A binder for this site on FliW, a flagellar assembly factor from Desulfovibrionaceae, faces a mixed chemical problem: greasy side chains lie among loops carrying charged and polar groups. Covering the former releases water favorably, while burying the latter costs energy unless they find new partners.

The target sequence: MTRLGEREISTDAILHFPRGLVGLEDKRVFTLLPVREGDSPFLLLQCVTDPGLGLLVADPYSFLDDYDVKIENPDRKALKVGNIRQLAILVTVTIPQDKPEDTTLNLQGPIVINTETKIGLQIPQTEAGYPTHFRPIGS

The starting design, a 71-residue minibinder with three helices: MKKKKYSEEETLDMLRVLAEIQKYIEENYGVPFFFSGDMIQLFKKLYNGEISEEEFYKEIKKLIDEYFKNQ

Backbone model:
Amino acid sequence: MTRLGEREISTDAILHFPRGLVGLEDKRVFTLLPVREGDSPFLLLQCVTDPGLGLLVADPYSFLDDYDVKIENPDRKALKVGNIRQLAILVTVTIPQDKPEDTTLNLQGPIVINTETKIGLQIPQTEAGYPTHFRPIGS
Amino acid sequence: MKKKKYSEEETLDMLRVLAEIQKYIEENYGVPFFFSGDMIQLFKKLYNGEISEEEFYKEIKKLIDEYFKNQ
Repeated sequence: MTRLGEREISTDAILHFPRGLVGLEDKRVFTLLPVREGDSPFLLLQCVTDPGLGLLVADPYSFLDDYDVKIENPDRKALKVGNIRQLAILVTVTIPQDKPEDTTLNLQGPIVINTETKIGLQIPQTEAGYPTHFRPIGS
Repeated sequence: MKKKKYSEEETLDMLRVLAEIQKYIEENYGVPFFFSGDMIQLFKKLYNGEISEEEFYKEIKKLIDEYFKNQ
């Protein structure tokens, strides 16, 4: 299991997503900015070429102890993995309007980033049975 | 082996602020969210105690408005 706490993602890093993200397949270059430097599970994954496009993401290991992301060999090659400890994992966050207590994390669609190569992929985990609407508050 | 975990109160405080910004952007500009590097400096000031929440919302709305004015 790869943990974000064992590998910190550089702030202001330029990240390359050769397959884009689900729903944003034509957007390939992003930056990752923490909401609160050094003290937040939440980050902004913002398209460099279109600053009005971005995703709110979170470190799932701030909320979960057991989250095992399966990365098959083609994806490991695409990420150019030399050591599995190079990988960081983020999940997308949905904040319902006027109901932040009902916020959910999509654990089926982790975004996996190689912190050394700066290559990222969104890798669906549909066979693992993870929820798309995990509630970090009140669970 | 565990990363730092945040209390539910800390998590809700962060999410409440993000929800207000998201609401403003969606209501005024019709997009689900917009976040920029310039906004990150305001987040830093808020969480470091350099500005009040009221000052933060005033300034971040101004940044958002300026972004969409220049589009």

All structures and shifts in binding here come from computation, not experiment. Each step applies several swaps to the parent sequence, meaning the best binder so far.

What happens to the starting design with M1W + L15E + E27T?

Prediction: The swaps are predicted to impair binding greatly, and the parent stays. No reliable complex emerges, so only the old contacts offer clues. Binder Leu15 lay against the target's Phe42, Ile95, Thr103 and Ile137, probably a poor home for a carboxylate. Binder Met1 and Glu27 also had partners, target Arg3 and Gln97, so blame may be shared.

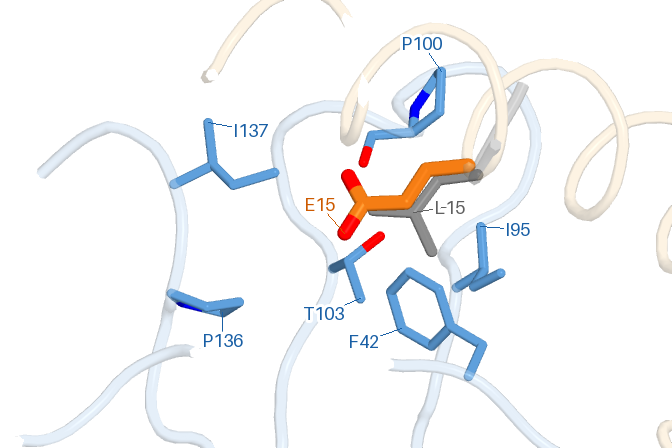
L15E near target Phe42, Ile95 and Ile137, with the old side chain gray, the new one orange and target residues blue. In every panel, a dashed line is a polar contact in that particular model; the text counts only contacts that most of the models share.

How does D13E + L18I fare?

Prediction: Modelled binding is essentially unchanged, and the pair is not kept. Binder position 13 has no lasting partner with either acid. At 18, also in the first helix, isoleucine keeps leucine's contacts with target Leu56 and Ile95 but loses Val35. Two salt bridges from the binder's opening loop vanish with little apparent cost.

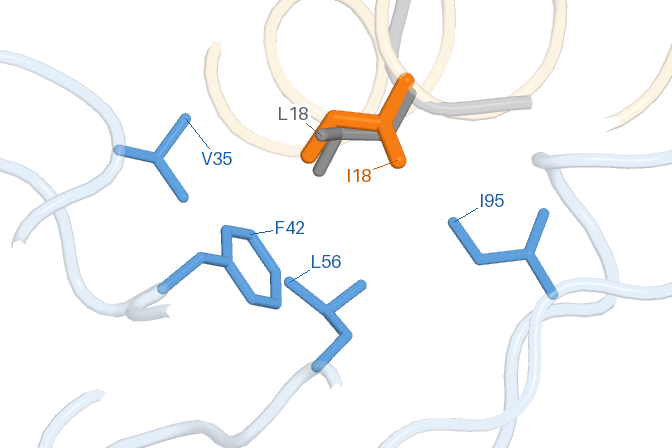
L18I with target Val35, Phe42, Leu56 and Ile95.

What would you expect from L12P + F33V?

Prediction: A large loss of binding is predicted, and both swaps are dropped. Binder Leu12 rested on target Glu101 and Ile137, while binder Phe33 only grazed the surface. The variant cannot be placed with confidence, perhaps because proline, lacking a backbone NH, disrupts the first helix.

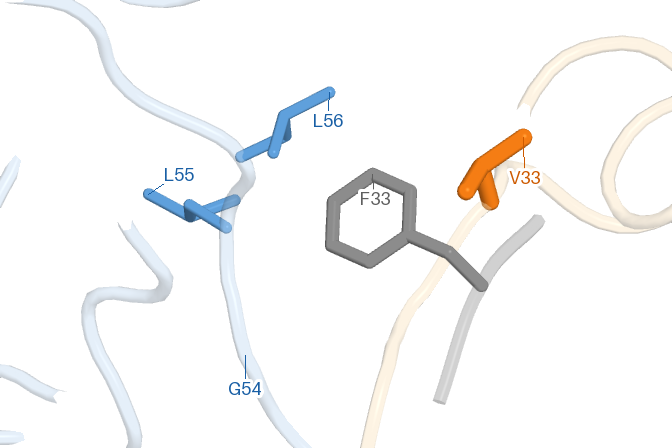
F33V beside target Gly54, Leu55 and Leu56.

Where does R16Y + L18F take us?

Prediction: This step is predicted to improve binding greatly and gives the new parent sequence. Binder Arg16 hardly reached target Pro100, whereas tyrosine lies against it and hydrogen bonds to Glu101. Binder Phe18 retains target Val35, Leu56 and Ile95 and adds Phe42, suggesting that the ring fills this hydrophobic patch more fully. Binder Glu10 also gains a salt bridge to target Arg36. Neither swap can claim the credit alone.

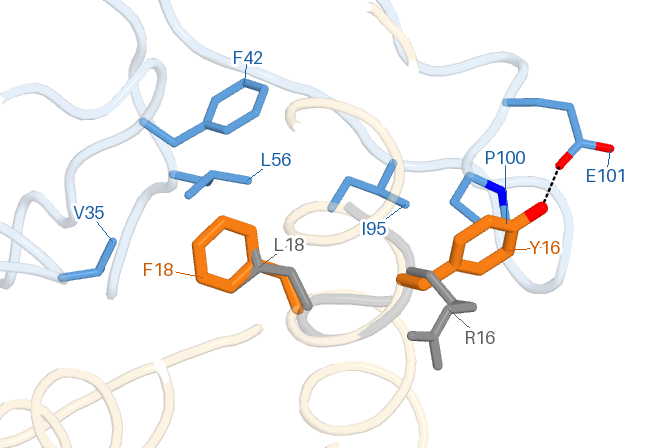
L18F and R16Y with target Val35, Phe42, Leu56, Ile95, Pro100 and Glu101.

What does T11I + L15N + Y16Q do to this parent?

Prediction: Computed binding falls sharply, so the parent stands. With no trustworthy arrangement to inspect, we can only infer that an amide suits the greasy surroundings of binder position 15 poorly. The step also removes the ring at 16 and alters binder Thr11, which sat against target Phe42, Phe63 and Ile137.

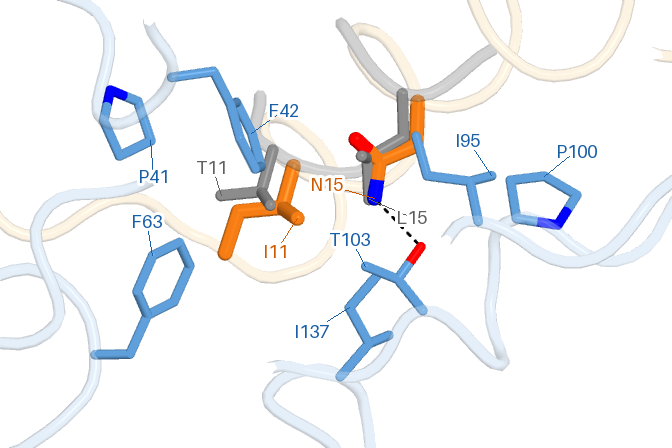
L15N and T11I among target Phe42, Phe63, Ile95 and Ile137.

And Q22E + F33N?

Prediction: The pair is predicted to improve binding and is carried forward. Binder position 22 trades a hydrogen bond to the target's Ile95 backbone for glancing contacts, and loop position 33 loses its faint touch on target Gly54. Those changes do not explain the gain. New contacts elsewhere may contribute: binder Met14, Glu26 and Phe35 now reach target Arg36, Gln97 and Leu56, respectively.

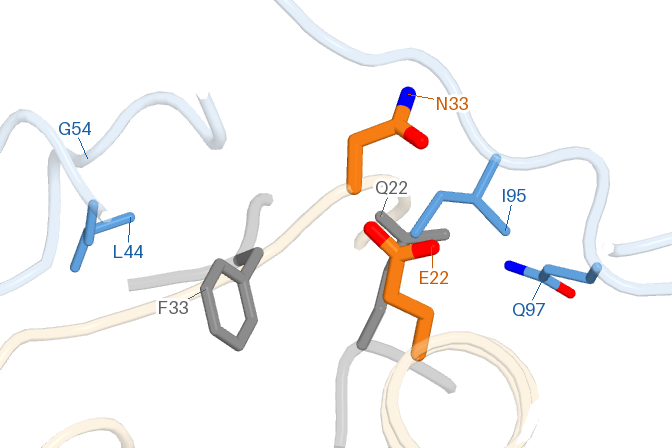
Q22E and F33N with target Leu44, Gly54, Ile95 and Gln97.

Which way does Y16F + Y47H + N48D go?

Prediction: These swaps are predicted to impair binding and are set aside. Binder Phe16 still covers target Pro100 but has no hydroxyl for Glu101. In the binder's second helix, His47 only skims target Val35 and Arg36, where tyrosine sat snugly. Binder Asp48 hydrogen bonds to the backbone of target Glu37, yet brings two negative charges together. Any of these could matter.

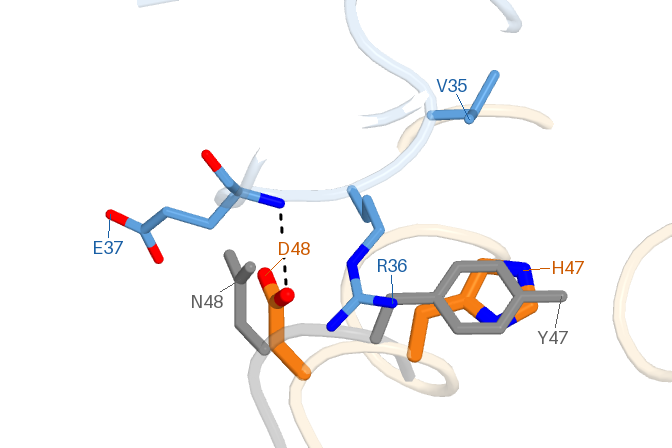
N48D and Y47H beside target Val35, Arg36 and Glu37.

What follows from D13E + F18L + E22Q?

Prediction: Binding is expected to be much weaker, and nothing is kept. Of binder Phe18's hydrophobic partners, leucine holds only target Ile95. Binder Gln22 makes a backbone hydrogen bond to target Gln97, and position 13 stays idle. Together with the earlier gain, this points to the ring at 18 without isolating it.

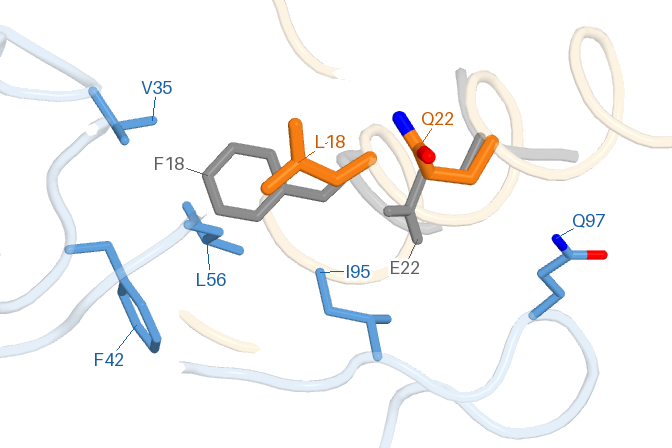
F18L and E22Q with target Val35, Phe42, Leu56, Ile95 and Gln97.

How about K3T + L12V + F34Y?

Prediction: The combination is predicted to impair binding severely and is discarded. The shorter binder Val12 keeps target Ile137 but loses Glu101, and valine generally suits helices less than leucine. Binder Tyr34 sits more loosely at target Gly52 than phenylalanine did, and Thr3 gives up lysine's faint contacts. Several small losses may add up.

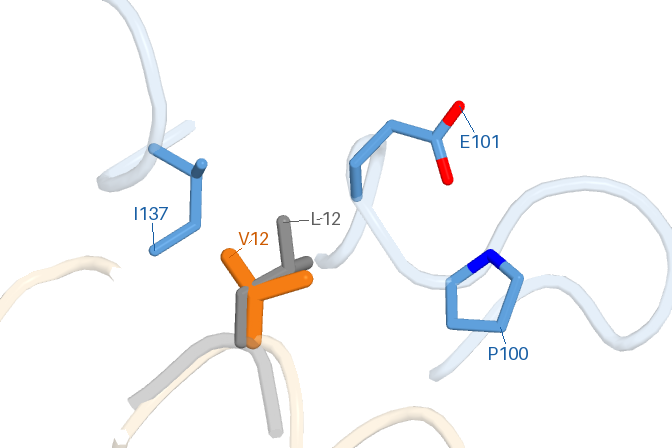
L12V near target Pro100, Glu101 and Ile137.

What is your guess for T11W + Y47I?

Prediction: Modelled binding drops steeply, leaving the parent in place. Binder Trp11 adds target Pro136 to threonine's partners, but binder Met14 loses target Arg36 and Pro41, and binder Leu15 loses target Phe42. The bulky ring may be wedging its neighbors away. Binder Ile47 also misses target Val35, which tyrosine reached.

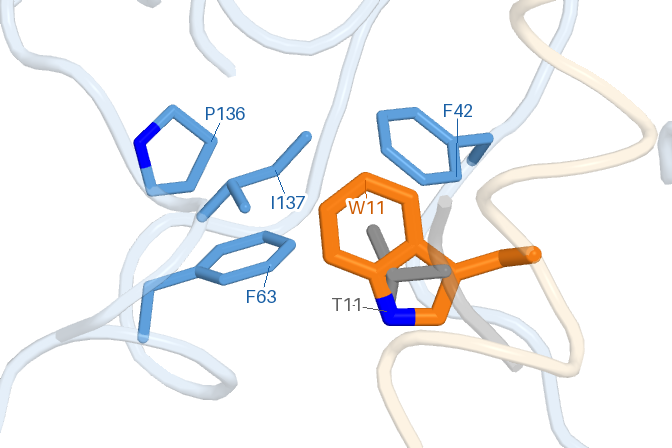
T11W among target Phe42, Phe63, Pro136 and Ile137.

How does the design respond to Y16N + K23N?

Prediction: The step is predicted to impair binding and is not adopted. Binder Asn16 merely brushes target Pro100 and lacks the bond to Glu101. Binder Asn23 finds a hydrogen bond to target Asp98, but binder Glu26 loses its own to target Gln97. The exchange apparently cannot make up for the tyrosine.

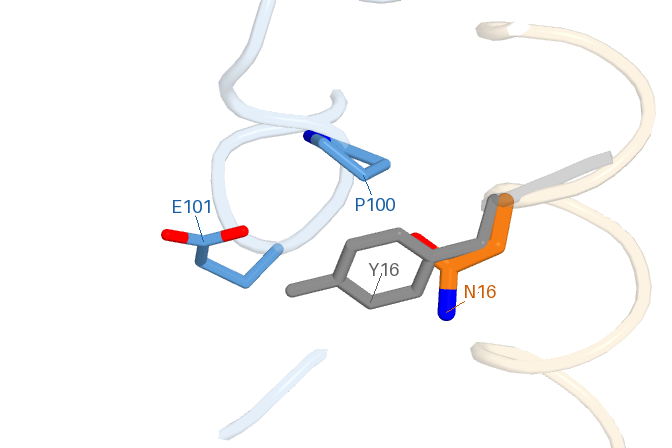
Y16N beside target Pro100 and Glu101.

What comes of K2T + L15F + E22Q?

Prediction: Weaker binding is predicted, so the parent sequence remains. Binder Phe15 keeps most of leucine's partners but loses target Ile137, suggesting that shape matters as well as greasiness. Binder position 2 lets go of target Asp65, position 22 stays marginal, and binder Tyr6 slips off target Asp39 and Ser40.

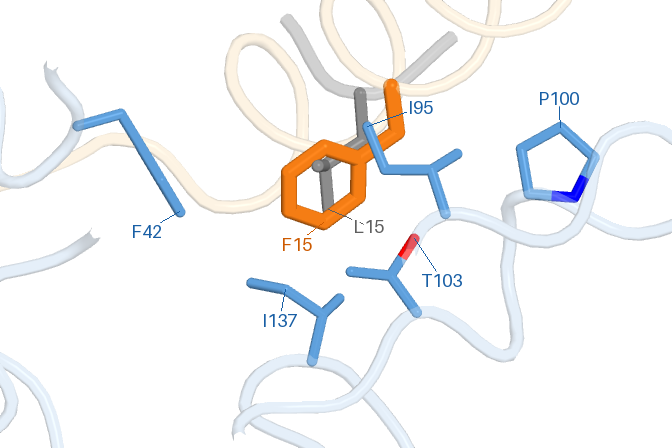
L15F among target Phe42, Ile95, Thr103 and Ile137.

What about K4R + N48H?

Prediction: This pair is predicted to impair binding and is left behind. Binder position 4 loses only light touches on target Ser62 and Pro136, and binder His48 meets target Glu37 as asparagine did. That explains little, although binder Met14 also loses target Pro41, and binder Lys44 its backbone bond with target Val35.

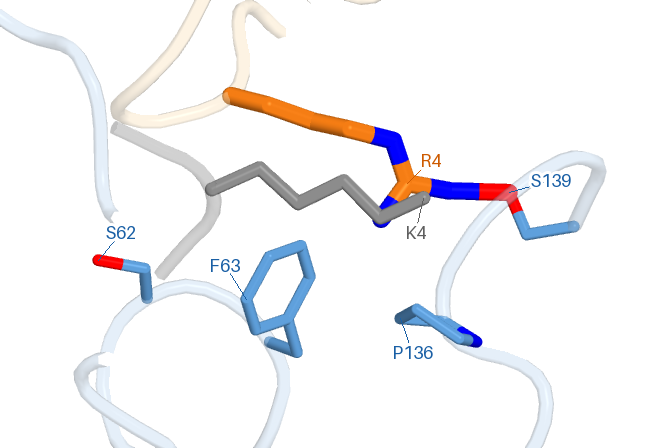
K4R with target Ser62, Phe63, Pro136 and Ser139.

Where does Y6F + S36N + K44R lead?

Prediction: Together they are predicted to improve binding, and all three join the parent sequence. Binder Phe6 stays against target Asp39, Ser40, Pro41 and Ser62 without tyrosine's hydrogen bond, and binder position 36 remains peripheral. Binder Arg44 trades the backbone bond with target Val35 for a bond to the Pro34 backbone and reaches Glu37, to which binder Asn48 now hydrogen bonds. A better polar fit along this loop is plausible, though no swap is isolated.

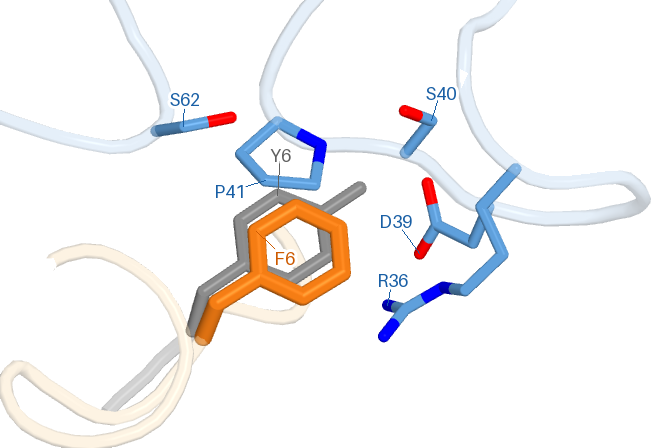
Y6F beside target Asp39, Ser40, Pro41 and Ser62.

What do you make of L15R + R44M + N48S?

Prediction: Computed binding suffers badly, and the swaps are rejected. Binder Arg15 hydrogen bonds to target Thr103 and the Pro100 backbone, but loses Ile137 and probably pays heavily for bringing charge into a greasy patch. Binder Met44 settles along target Pro34 to Arg36, while neither it nor binder Ser48 holds target Glu37.

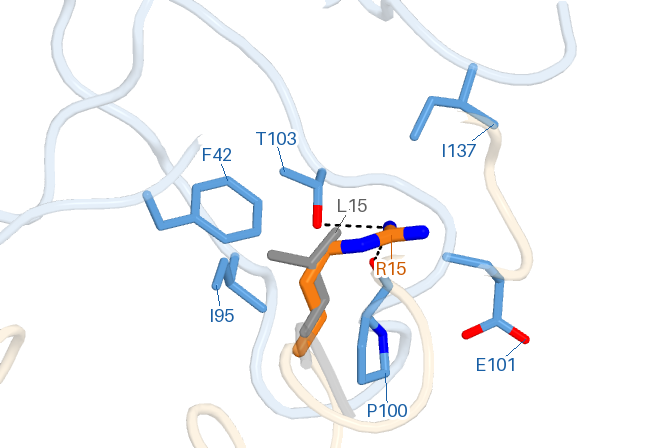
L15R with target Phe42, Ile95, Pro100, Thr103 and Ile137.

How does E8K + Y67F compare?

Prediction: Binding is predicted to stay about level, and the parent is retained. Binder Lys8 loses glutamate's hydrogen bond to the target's Gly138 backbone, perhaps offset by binder Leu12 meeting target Ile137. In the binder's third helix, either ring at 67 only grazes target Pro51 and Gly52.

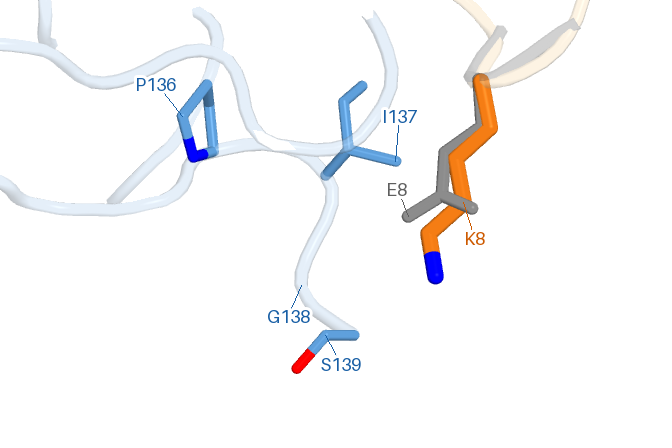
E8K near target Pro136, Ile137, Gly138 and Ser139.

The best design overall carries Y6F + R16Y + L18F + Q22E + F33N + S36N + K44R. It is predicted to bind far better than the start, with a confidently modelled interface.

Its sequence: MKKKKFSEEETLDMLYVFAEIEKYIEENYGVPNFFNGDMIQLFRKLYNGEISEEEFYKEIKKLIDEYFKNQ

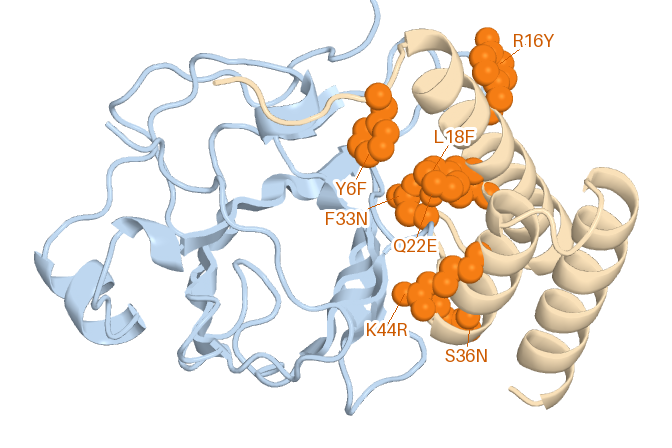
The whole final complex, with the target pale blue, the binder pale orange and side chains that differ from the start as orange spheres.

So what does FliW want from a binder? The predictions favor a first helix presenting compact Thr11, aliphatic Leu12, Met14 and Leu15, and aromatic Phe18 to the surface around target Phe42, Ile95 and Ile137. At binder position 16 they favor tyrosine, with a ring for target Pro100 and a hydroxyl for Glu101. Binder Phe6, Phe35, Ile40, Phe43 and Tyr47 extend the packing, while binder Glu10, Arg44 and Asn48 offer polar partners to target Arg36 and Glu37.

They disfavor charged, polar or aromatic replacements at binder position 15, proline or valine at 12, great bulk at 11, smaller residues at 16 and 47, and an acid beside target Glu37. Because the swaps always come in groups, each of these preferences remains an inference.